# A nanobody interface on a DUF4279 domain

The target is a DUF4279 domain-containing protein from Cystobacterineae, and the binder is a nanobody (VHH). The structures are computed, and every statement about binding is a prediction with no affinity measurement behind it.

Target sequence: MTHFLNIDLELRGTTGVRELVQALEPSMLVLRVTDTEASLEHREQPQSVEEGLHWLVQVVENLPAEARRHWDACEARTMDVGIQADSQPLATLFPVSRDAMAALLRIGAELLFTVYAPITDRPTRFDGKGA

Starting nanobody: QVQLVESGGGLVQAGGSLRLSCAASGFTLSTANAYWYRQAPGKEREWVAAITAVEDITRYADSVKGRFTISRDNAKNTVYLQMNSLKPEDTAVYYCNVRGWDSSGLKVEYWGQGTQVTVSA

Modelled complex:
Amino acid sequence: MTHFLNIDLELRGTTGVRELVQALEPSMLVLRVTDTEASLEHREQPQSVEEGLHWLVQVVENLPAEARRHWDACEARTMDVGIQADSQPLATLFPVSRDAMAALLRIGAELLFTVYAPITDRPTRFDGKGA
Amino acid sequence: QVQLVESGGGLVQAGGSLRLSCAASGFTLSTANAYWYRQAPGKEREWVAAITAVEDITRYADSVKGRFTISRDNAKNTVYLQMNSLKPEDTAVYYCNVRGWDSSGLKVEYWGQGTQVTVSA
């Protein structure tokens, strides 16, 4: 079935990325980090897109002033919503309220949806008996 | 040409243990974030556990905390799920999922075929 996976916070900047990640680490799982890029998820699993967006905005708004300056200095700040598509149901809804959109704007974040192709359209079955 | 192959599922009595394996070929697990999901008949697929590429940080769904352990062996290019104190409600097909980035920095995602776990009362 089509379902929500998680939200990845995607960051890109020229300076201060590692310092920002360090400040985020108490609330986040670090998935990737370089001097100029980072990808993170909230340390708890959200049950909806709406809930996940609010959690991430709250993490950013609670940053100490120095870390918030690094956030504001990023060239890109993206909430990347991951969705696993499937052939069923015919439609699946992922609501995002006006309050969530306003919250994203307060922190200068963009919204992106990554929709992975249906599992049933990919080779997902393999006989592992010889492995 | 990327494959994830789950193994280690089977029938077990409540209170028993199983160890699931997810062996990867065609890509390197050490730079990927790995996840276990499960799906019971007629239910949505649900997240069970995660292990990060950075520092092997682990997280678990509340329903499995303290009973399940996700781990990674980079030398064998394999992710594990050790399942202890199994309950009938753990009966499901268990799927390995990995998410990472290709050489161009684009997101990639792979699923295994799933392995059946059946826990009898």
């Amino acid at each position: 079935m089509t379902h929500f996976l998680n939200i990845d916070l995607e960051l890109r900047g020229t300076t201060g990325v590692r310092e920002l990640v360090q400040a985020l680490e108490p609330s986040m799982l670090v998935l990737r980090v370089t001097d100029t890029e980072a990808s993170l998820e909230h340390r708890e699993q959200p049950q909806s897109v709406e809930e996940g967006l609010h959690w991430l905005v709250q993490v950013v708004e609670n940053l100490p002033a120095e870390a918030r300056r690094h956030w504001d200095a990023c060239e890109a700040r993206t909430m990347d919503v991951g969705i696993q598509a499937d052939s069923q149901p015919l439609a699946t809804l992922f609501p995002v309220s006006r309050d969530a959109m306003a919250a994203l704007l307060r922190i200068g974040a963009e919204l992106l949806f990554t929709v992975y192709a249906p599992i049933t359209d990919r080779p997902t079955r393999f006989d592992g008996k010889g492995a | 040409q990327v494959q994830l192959v789950e193994s280690g599922g089977g029938l077990v009595q409540a209170g028993g243990s199983l160890r699931l394996s997810c062996a990867a070929s065609g890509f390197t697990l050490s730079t990927a974030n790995a996840y276990w999901y499960r799906q019971a008949p007629g239910k949505e697929r649900e997240w069970v556990a995660a292990i990060t590429a950075v520092e092997d940080i682990t997280r678990y769904a509340d329903s499995v905390k303290g009973r399940f352990t996700i781990s990674r062996d980079n030398a064998k290019n394999t992710v594990y799920l050790q399942m202890n104190s199994l309950k009938p409600e753990d009966t499901a097909v268990y799927y390995c999922n990995v998410r990472g980035w290709d050489s161009s920095g684009l997101k990639v995602e792979y699923w295994g075929q799933g392995t059946q776990v059946t826990v009898s009362a």

Residues are numbered sequentially along each chain, without an antibody scheme. Mutations are always in the nanobody, and each mutant is built on and compared with the template, the best design so far.

## The starting pose

The nanobody lies across the target's strands. In CDR3, Lys107 forms salt bridges with target Asp8, Glu10 and Asp80, while Arg99 rests on target Leu5 and Trp101 lies over the strand carrying target Leu31 and Arg32. Asn33 in CDR1 hydrogen-bonds to that strand's backbone, and CDR2 meets target Leu29, Val30 and Arg43. The framework also takes part, with Trp47 against target Gln45 and Trp111 against target Gln84 and Ile119.

## CDR3 on the strands

Trp101→Gln replaces the ring covering target Leu31, Arg32 and Ser39. The mutant scores far below the starting design. The pose shifts and Gln101 keeps only the Arg32 contact, though nanobody Val54 now reaches that residue too. A smaller, neutral side chain probably covers too little of this patch.

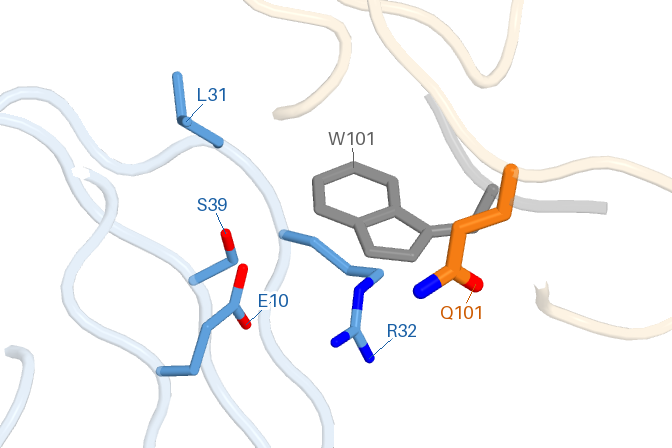
Trp101→Gln beside target Glu10, Leu31, Arg32 and Ser39, with the old side chain gray, the new one orange and target residues blue. Throughout, dashed lines are the polar contacts of just the one model drawn; the text counts only contacts that most of the models share.

Val108→Ala/Glu109→Ala trims a valine that grazes target Tyr116 and a glutamate that packs against it. Computed binding goes up, and this mutant becomes the template. Both alanines keep those contacts. In the adjusted pose, Lys107 gains packing on target Thr114 and Tyr116, while nanobody Arg45 leaves target His3. Removing a negative charge near an acidic surface may help, although the pair does not separate the two mutations.

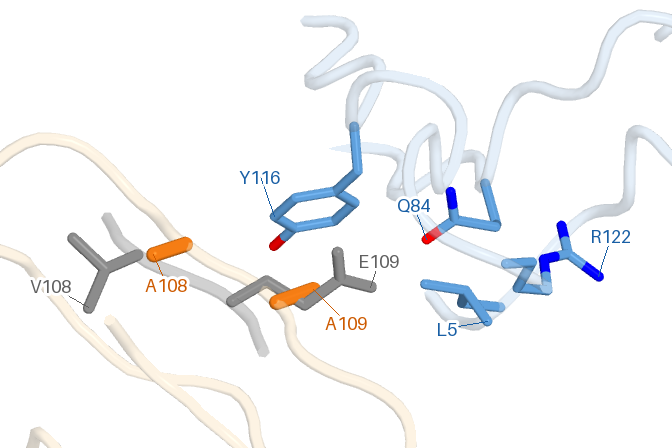
Val108→Ala/Glu109→Ala near target Leu5, Gln84 and Tyr116.

## CDR1, CDR2 and the Leu29–Glu41 region

Ala50→Tyr/Thr52→Arg enlarges two CDR2 residues: Ala50 has no stable contact, and Thr52 sits against target Val30. The result is far inferior by the score. No reliable pose emerges, so crowding by the two large side chains is only a guess.

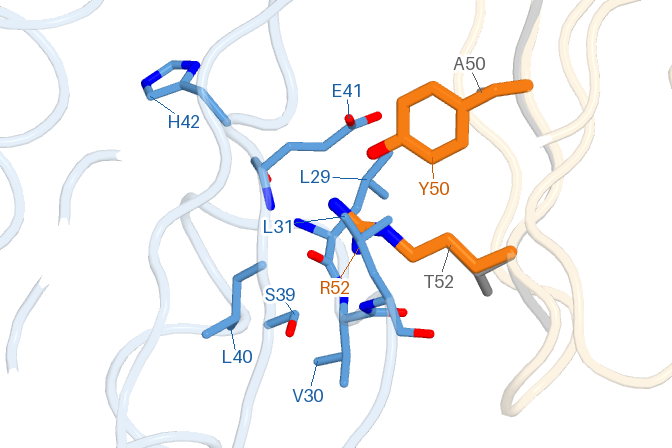
Ala50→Tyr/Thr52→Arg laid onto the template's pose, near target Leu29, Val30, Leu31 and Glu41.

Tyr35→Lys changes a CDR1 residue that, in the template, both packs on and hydrogen-bonds to target Glu41. It scores below the template. Lys35 makes a salt bridge with Glu41, and as the pose moves, Arg99 trades target Leu5 for polar contacts with Asp8 and Tyr116. The added charge pairing apparently cannot replace the ring's fit.

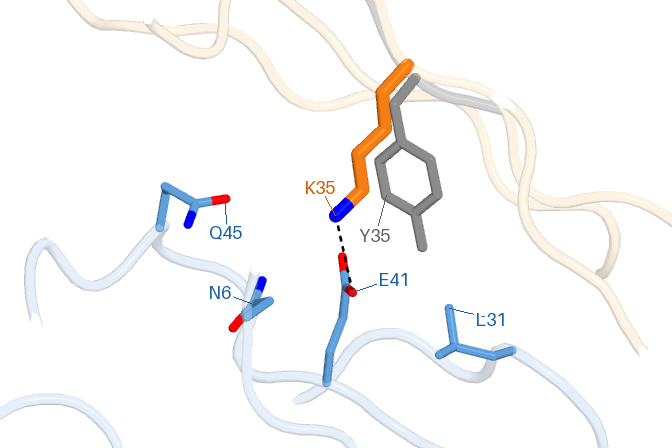
Tyr35→Lys with target Asn6, Leu31, Glu41 and Gln45.

Trp101→Arg swaps the ring, now lying on target Arg32 and Ser39, for a long cation. Computed binding is essentially unchanged, and the tryptophan stays. Arg101 packs on Arg32 despite their like charges and forms a salt bridge with target Glu10. That bridge, which glutamine cannot make, may offset the loss of the ring.

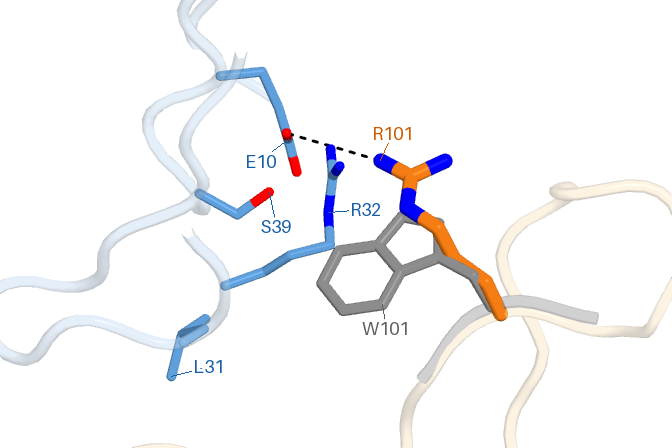
Trp101→Arg with target Glu10, Leu31, Arg32 and Ser39.

Asn33→Asp puts a charge on the residue that packs against target Leu31 and hydrogen-bonds to its backbone. The mutant scores level with the template and is not kept. Asp33 only brushes Leu31, and Val54 loses target Val30. The backbone hydrogen bond therefore seems dispensable here.

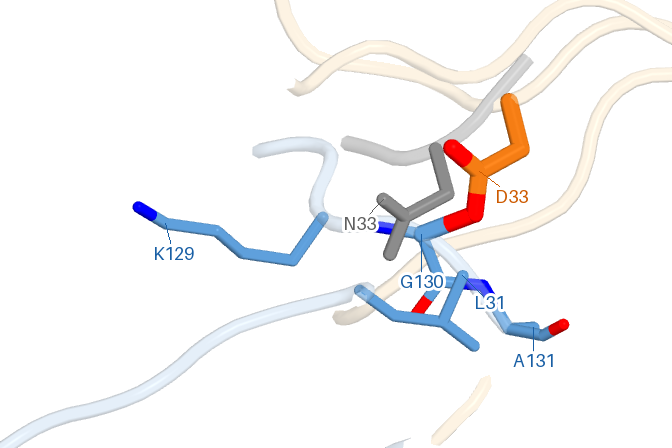
Asn33→Asp beside target Leu31.

## Both flanks of the interface

Ile57→Tyr/Arg99→Leu alters the CDR2 contact with target Leu29 and the CDR3 contact with target Leu5 and Tyr116. Computed binding goes down sharply. Tyr57 reaches target Leu29 and Arg43, but Leu99 only skims the surface, and the shifted pose takes Lys107 off target Thr114 and Tyr116. Weaker CDR3 packing is a plausible cause, though the bulk at 57 may contribute.

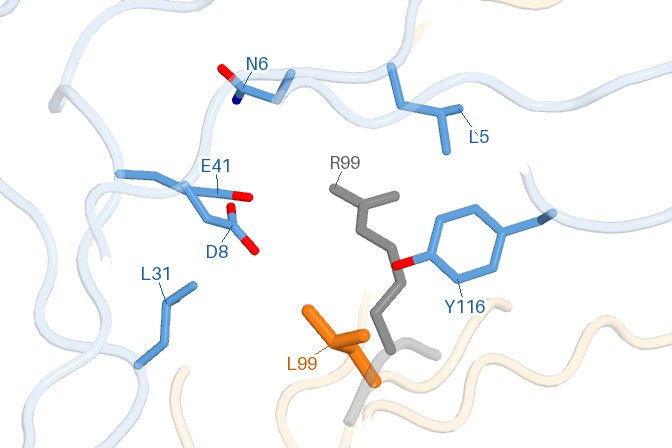
Arg99→Leu among target Leu5, Asp8, Leu31 and Tyr116.

In Asn33→Tyr/Ile57→Ala, the residue bonded to target Leu31 grows while the one on target Leu29 shrinks. This mutant is inferior by the score. Tyr33 still packs on Leu31 and hydrogen-bonds to target Asp8, while Ala57 hardly reaches Leu29. The nanobody moves, bringing Arg59 onto target Glu44 and Arg99 off Tyr116. The larger ring may drive that movement, but neither mutation is isolated.

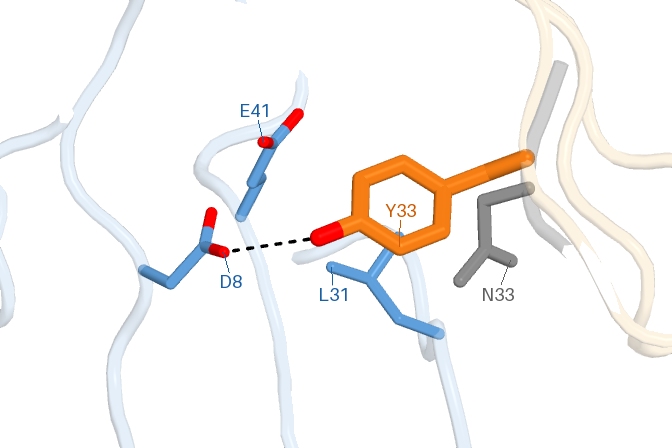
Asn33→Tyr with target Asp8, Leu31 and Glu41.

Val54→Asn/Lys107→Arg changes the valine on target Val30 and Arg32, along with the lysine bridging target Asp8, Glu10 and Asp80. It scores below the template. The pose shifts, yet Arg107 retains the lysine's salt bridges and packing, whereas Asn54 touches only Val30. The lost nonpolar contact at 54 is a possible cost, though arginine may also fit less well.

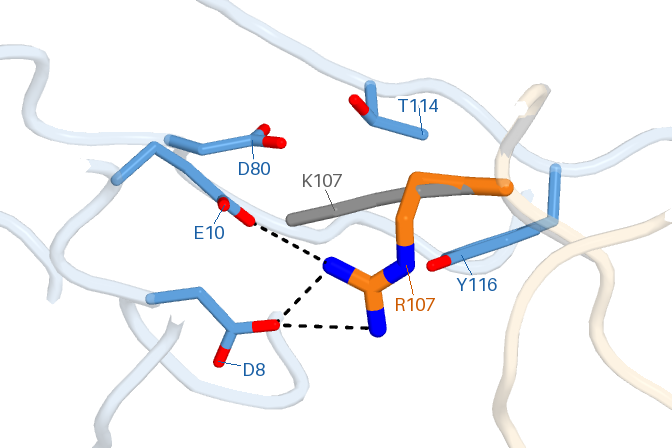
Lys107→Arg with target Asp8, Glu10, Asp80, Thr114 and Tyr116.

Ala108→Val/Ala109→Asn enlarges the alanines that respectively graze and pack on target Tyr116. The score cannot separate it from the template, which stands. Asn109 adds a hydrogen bond to target Gln84, while a change of pose costs Arg99 and Lys107 their packing on Tyr116. Since valine is back at 108 with no net penalty, the earlier gain more likely came from removing Glu109.

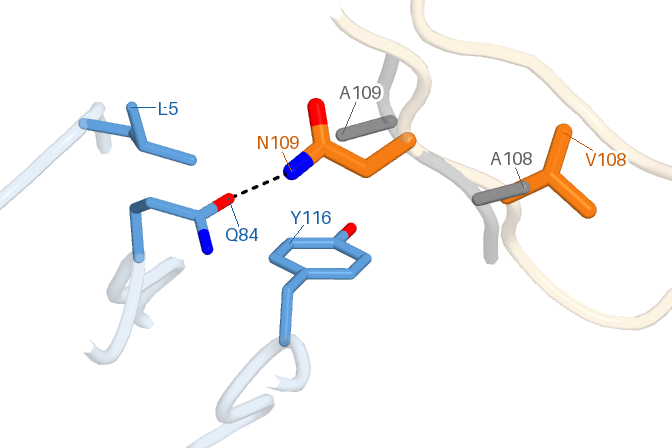
Ala108→Val/Ala109→Asn near target Leu5, Gln84 and Tyr116.

Asn33→Phe/Trp101→Glu replaces the partner of target Leu31 and the ring over target Arg32 and Ser39. Computed binding falls steeply. Phe33 packs on target Leu29, Leu31 and Glu41, and Glu101 pairs with Arg32, but Val54, Arg59 and Arg99 each lose a contact as the pose shifts. Either the bulk at 33 or a smaller, acidic residue near target Glu10 could be responsible.

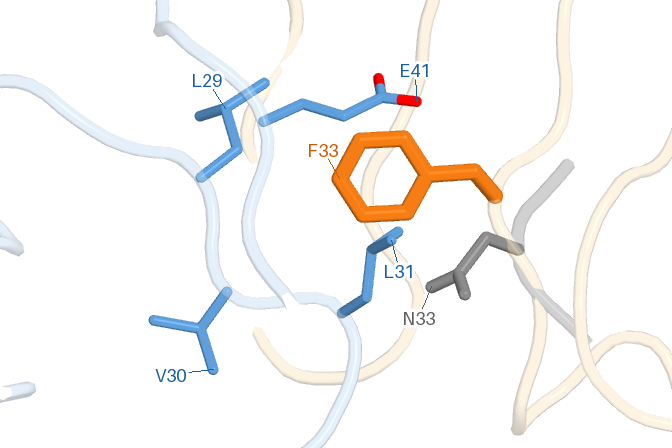
Asn33→Phe with target Leu29, Val30, Leu31 and Glu41.

Tyr35→Leu/Arg59→Leu removes the tyrosine bonded to target Glu41 and an arginine that lies on target Leu29 and Arg43, close to the latter's positive charge. The mutant is far inferior by the score. Leu35 finds no lasting contact, Leu59 keeps only Leu29, and Arg99 slips off target Tyr116 in the altered pose. Any relief of charge repulsion seems outweighed by the lost contacts.

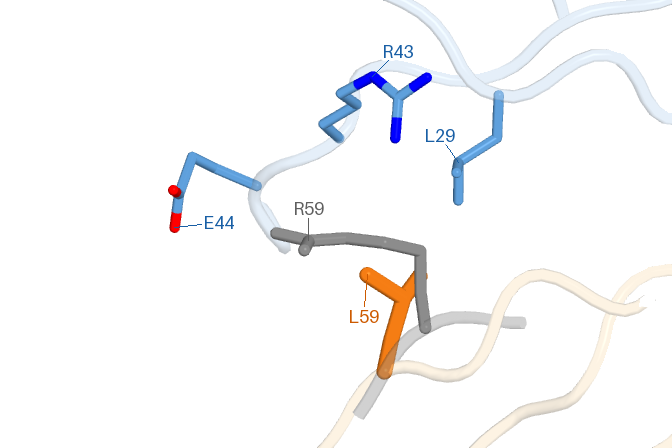
Arg59→Leu near target Leu29, Arg43 and Glu44.

Thr52→Ser takes a methyl group from the residue against target Val30. Computed binding holds steady, and threonine remains in the template. Ser52 packs on target Leu29 instead, suggesting that either small side chain fits.

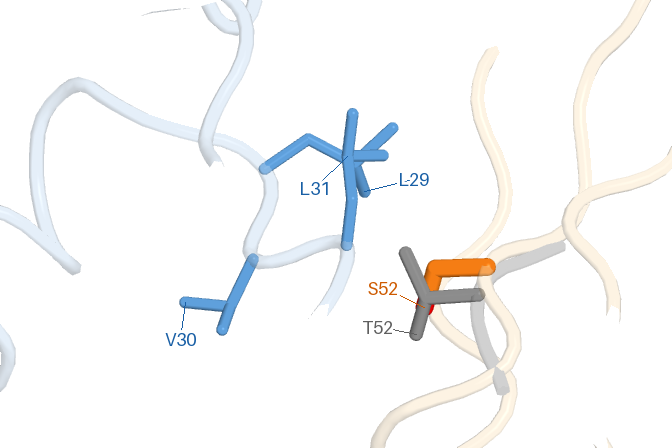
Thr52→Ser beside target Leu29, Val30 and Leu31.

Arg99→Ser/Ala108→Phe shortens the residue spanning target Leu5 and Tyr116 and enlarges one that brushes Tyr116. It scores far below the template. Neither new side chain holds a contact, and the displaced nanobody loses the packing of Lys107 on target Thr114 and Tyr116 and of Arg59 on target Arg43. Arginine's reach may be what is missing, but Phe108 could also disturb the loop.

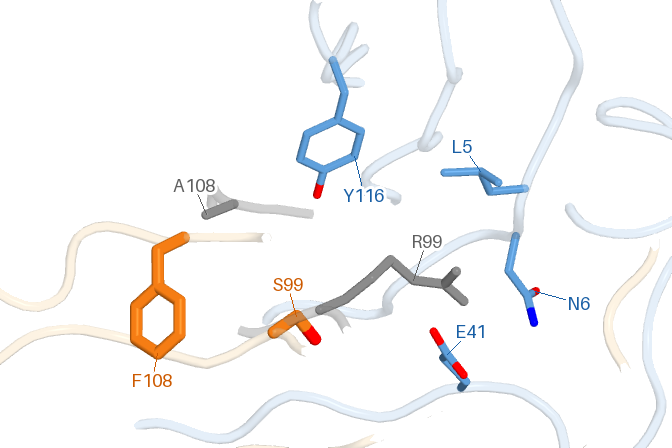
Arg99→Ser/Ala108→Phe near target Leu5, Asn6, Glu41 and Tyr116.

## Around Glu41 and the Arg43–Gln45 loop

Ile57→Gly removes the side chain that packs on target Leu29. The mutant is far superior by the score and becomes the template. Gly57 scarcely touches Leu29, but Arg59 gains a hydrogen bond to target Gln45, and framework Lys65 forms a salt bridge with target Glu44. The extra room or backbone freedom probably lets these neighbors settle against the target loop.

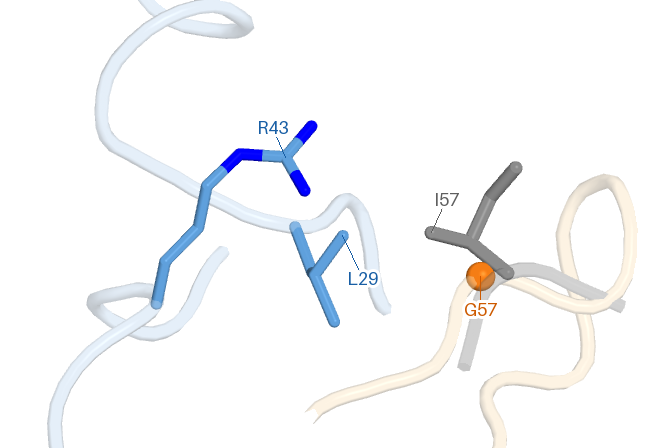
Ile57→Gly beside target Leu29 and Arg43.

Tyr35→Val puts a short, branched residue in place of the ring bonded to target Glu41. Computed binding drops a long way. Val35 makes no steady contact and the pose changes. Trp47 gains a hydrogen bond to target Gln45 and Thr52 meets target Leu31, but the Asn33 backbone bond and the newly gained Arg59 and Lys65 contacts disappear. Tyr35 thus appears to help position the surrounding interface.

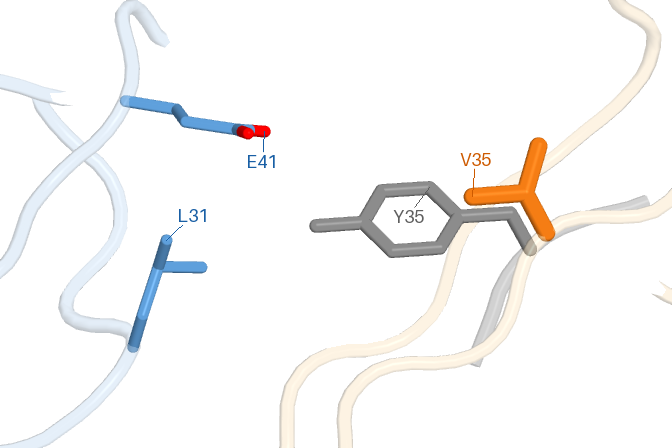
Tyr35→Val with target Leu31 and Glu41.

Gly57→Asp adds a side chain where glycine only grazes target Leu29. The mutant scores below the template. Asp57 packs on Leu29 and forms a salt bridge with target Arg43, whose backbone also gains a hydrogen bond from Arg59, but Lys65 loses target Glu44. Even a side chain with good local contacts may obstruct the arrangement that glycine allows.

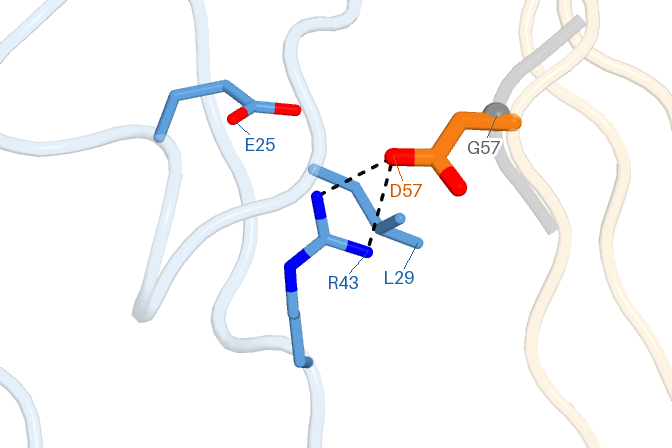
Gly57→Asp with target Glu25, Leu29 and Arg43.

Arg59→Phe/Arg99→Gln replaces two arginines. In this template, Arg59 packs on target Leu29, Glu41 and Arg43, forms a salt bridge with Glu41, and hydrogen-bonds to target Gln45 and the His42 backbone. Arg99 rests on target Leu5 and Tyr116. The mutant is far inferior by the score. Phe59 keeps only the packing on Leu29 and Arg43, Gln99 makes glancing contacts, and Tyr35, Lys65 and Lys107 each lose an interaction as the pose moves. Losing the polar network probably matters, though the two mutations' shares are unknown.

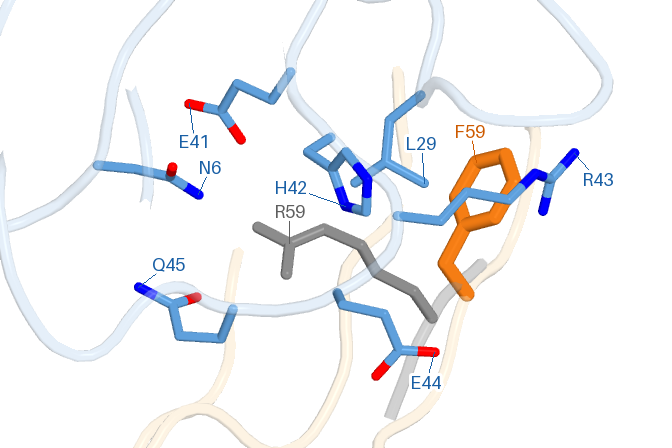
Arg59→Phe near target Leu29, Glu41, His42, Arg43 and Gln45.

## The resulting interface

The best design carries Ile57→Gly/Val108→Ala/Glu109→Ala. It scores far above the starting nanobody, and its interface is predicted with confidence.

Final nanobody: QVQLVESGGGLVQAGGSLRLSCAASGFTLSTANAYWYRQAPGKEREWVAAITAVEDGTRYADSVKGRFTISRDNAKNTVYLQMNSLKPEDTAVYYCNVRGWDSSGLKAAYWGQGTQVTVSA

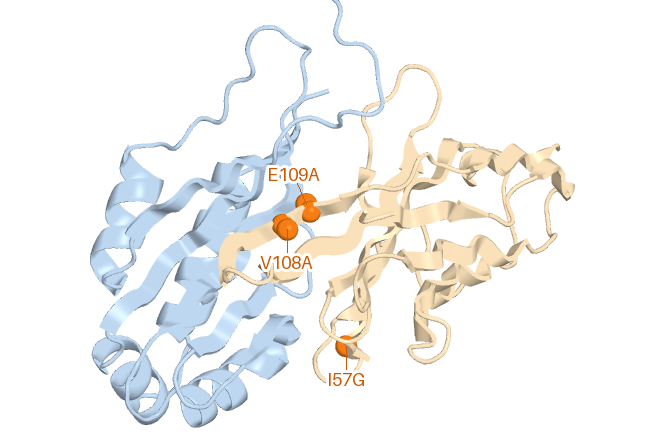
The final complex, with the target pale blue, the nanobody pale orange and side chains that differ from the start as orange spheres.

The predictions favor a binder that meets the target's acidic residues with long basic side chains: Lys107 at Asp8, Glu10 and Asp80, Arg59 at Glu41, and Lys65 at Glu44. They also favor tyrosine at 35, which both packs on and bonds to target Glu41, and a large residue at 101, either tryptophan over target Arg32 or arginine reaching Glu10. Arg99 on target Leu5 and Tyr116 is worth keeping, although it and Arg59 were only ever changed alongside other mutations.

Elsewhere the models prefer restraint: glycine at 57, a small residue at 52, asparagine or aspartate at 33, and a neutral residue at 109. They argue against shortening Tyr35 or Trp101, enlarging 50 and 52 together, and, less certainly, placing a ring at 33. A new salt bridge is no guarantee of better predicted binding when it costs contacts elsewhere.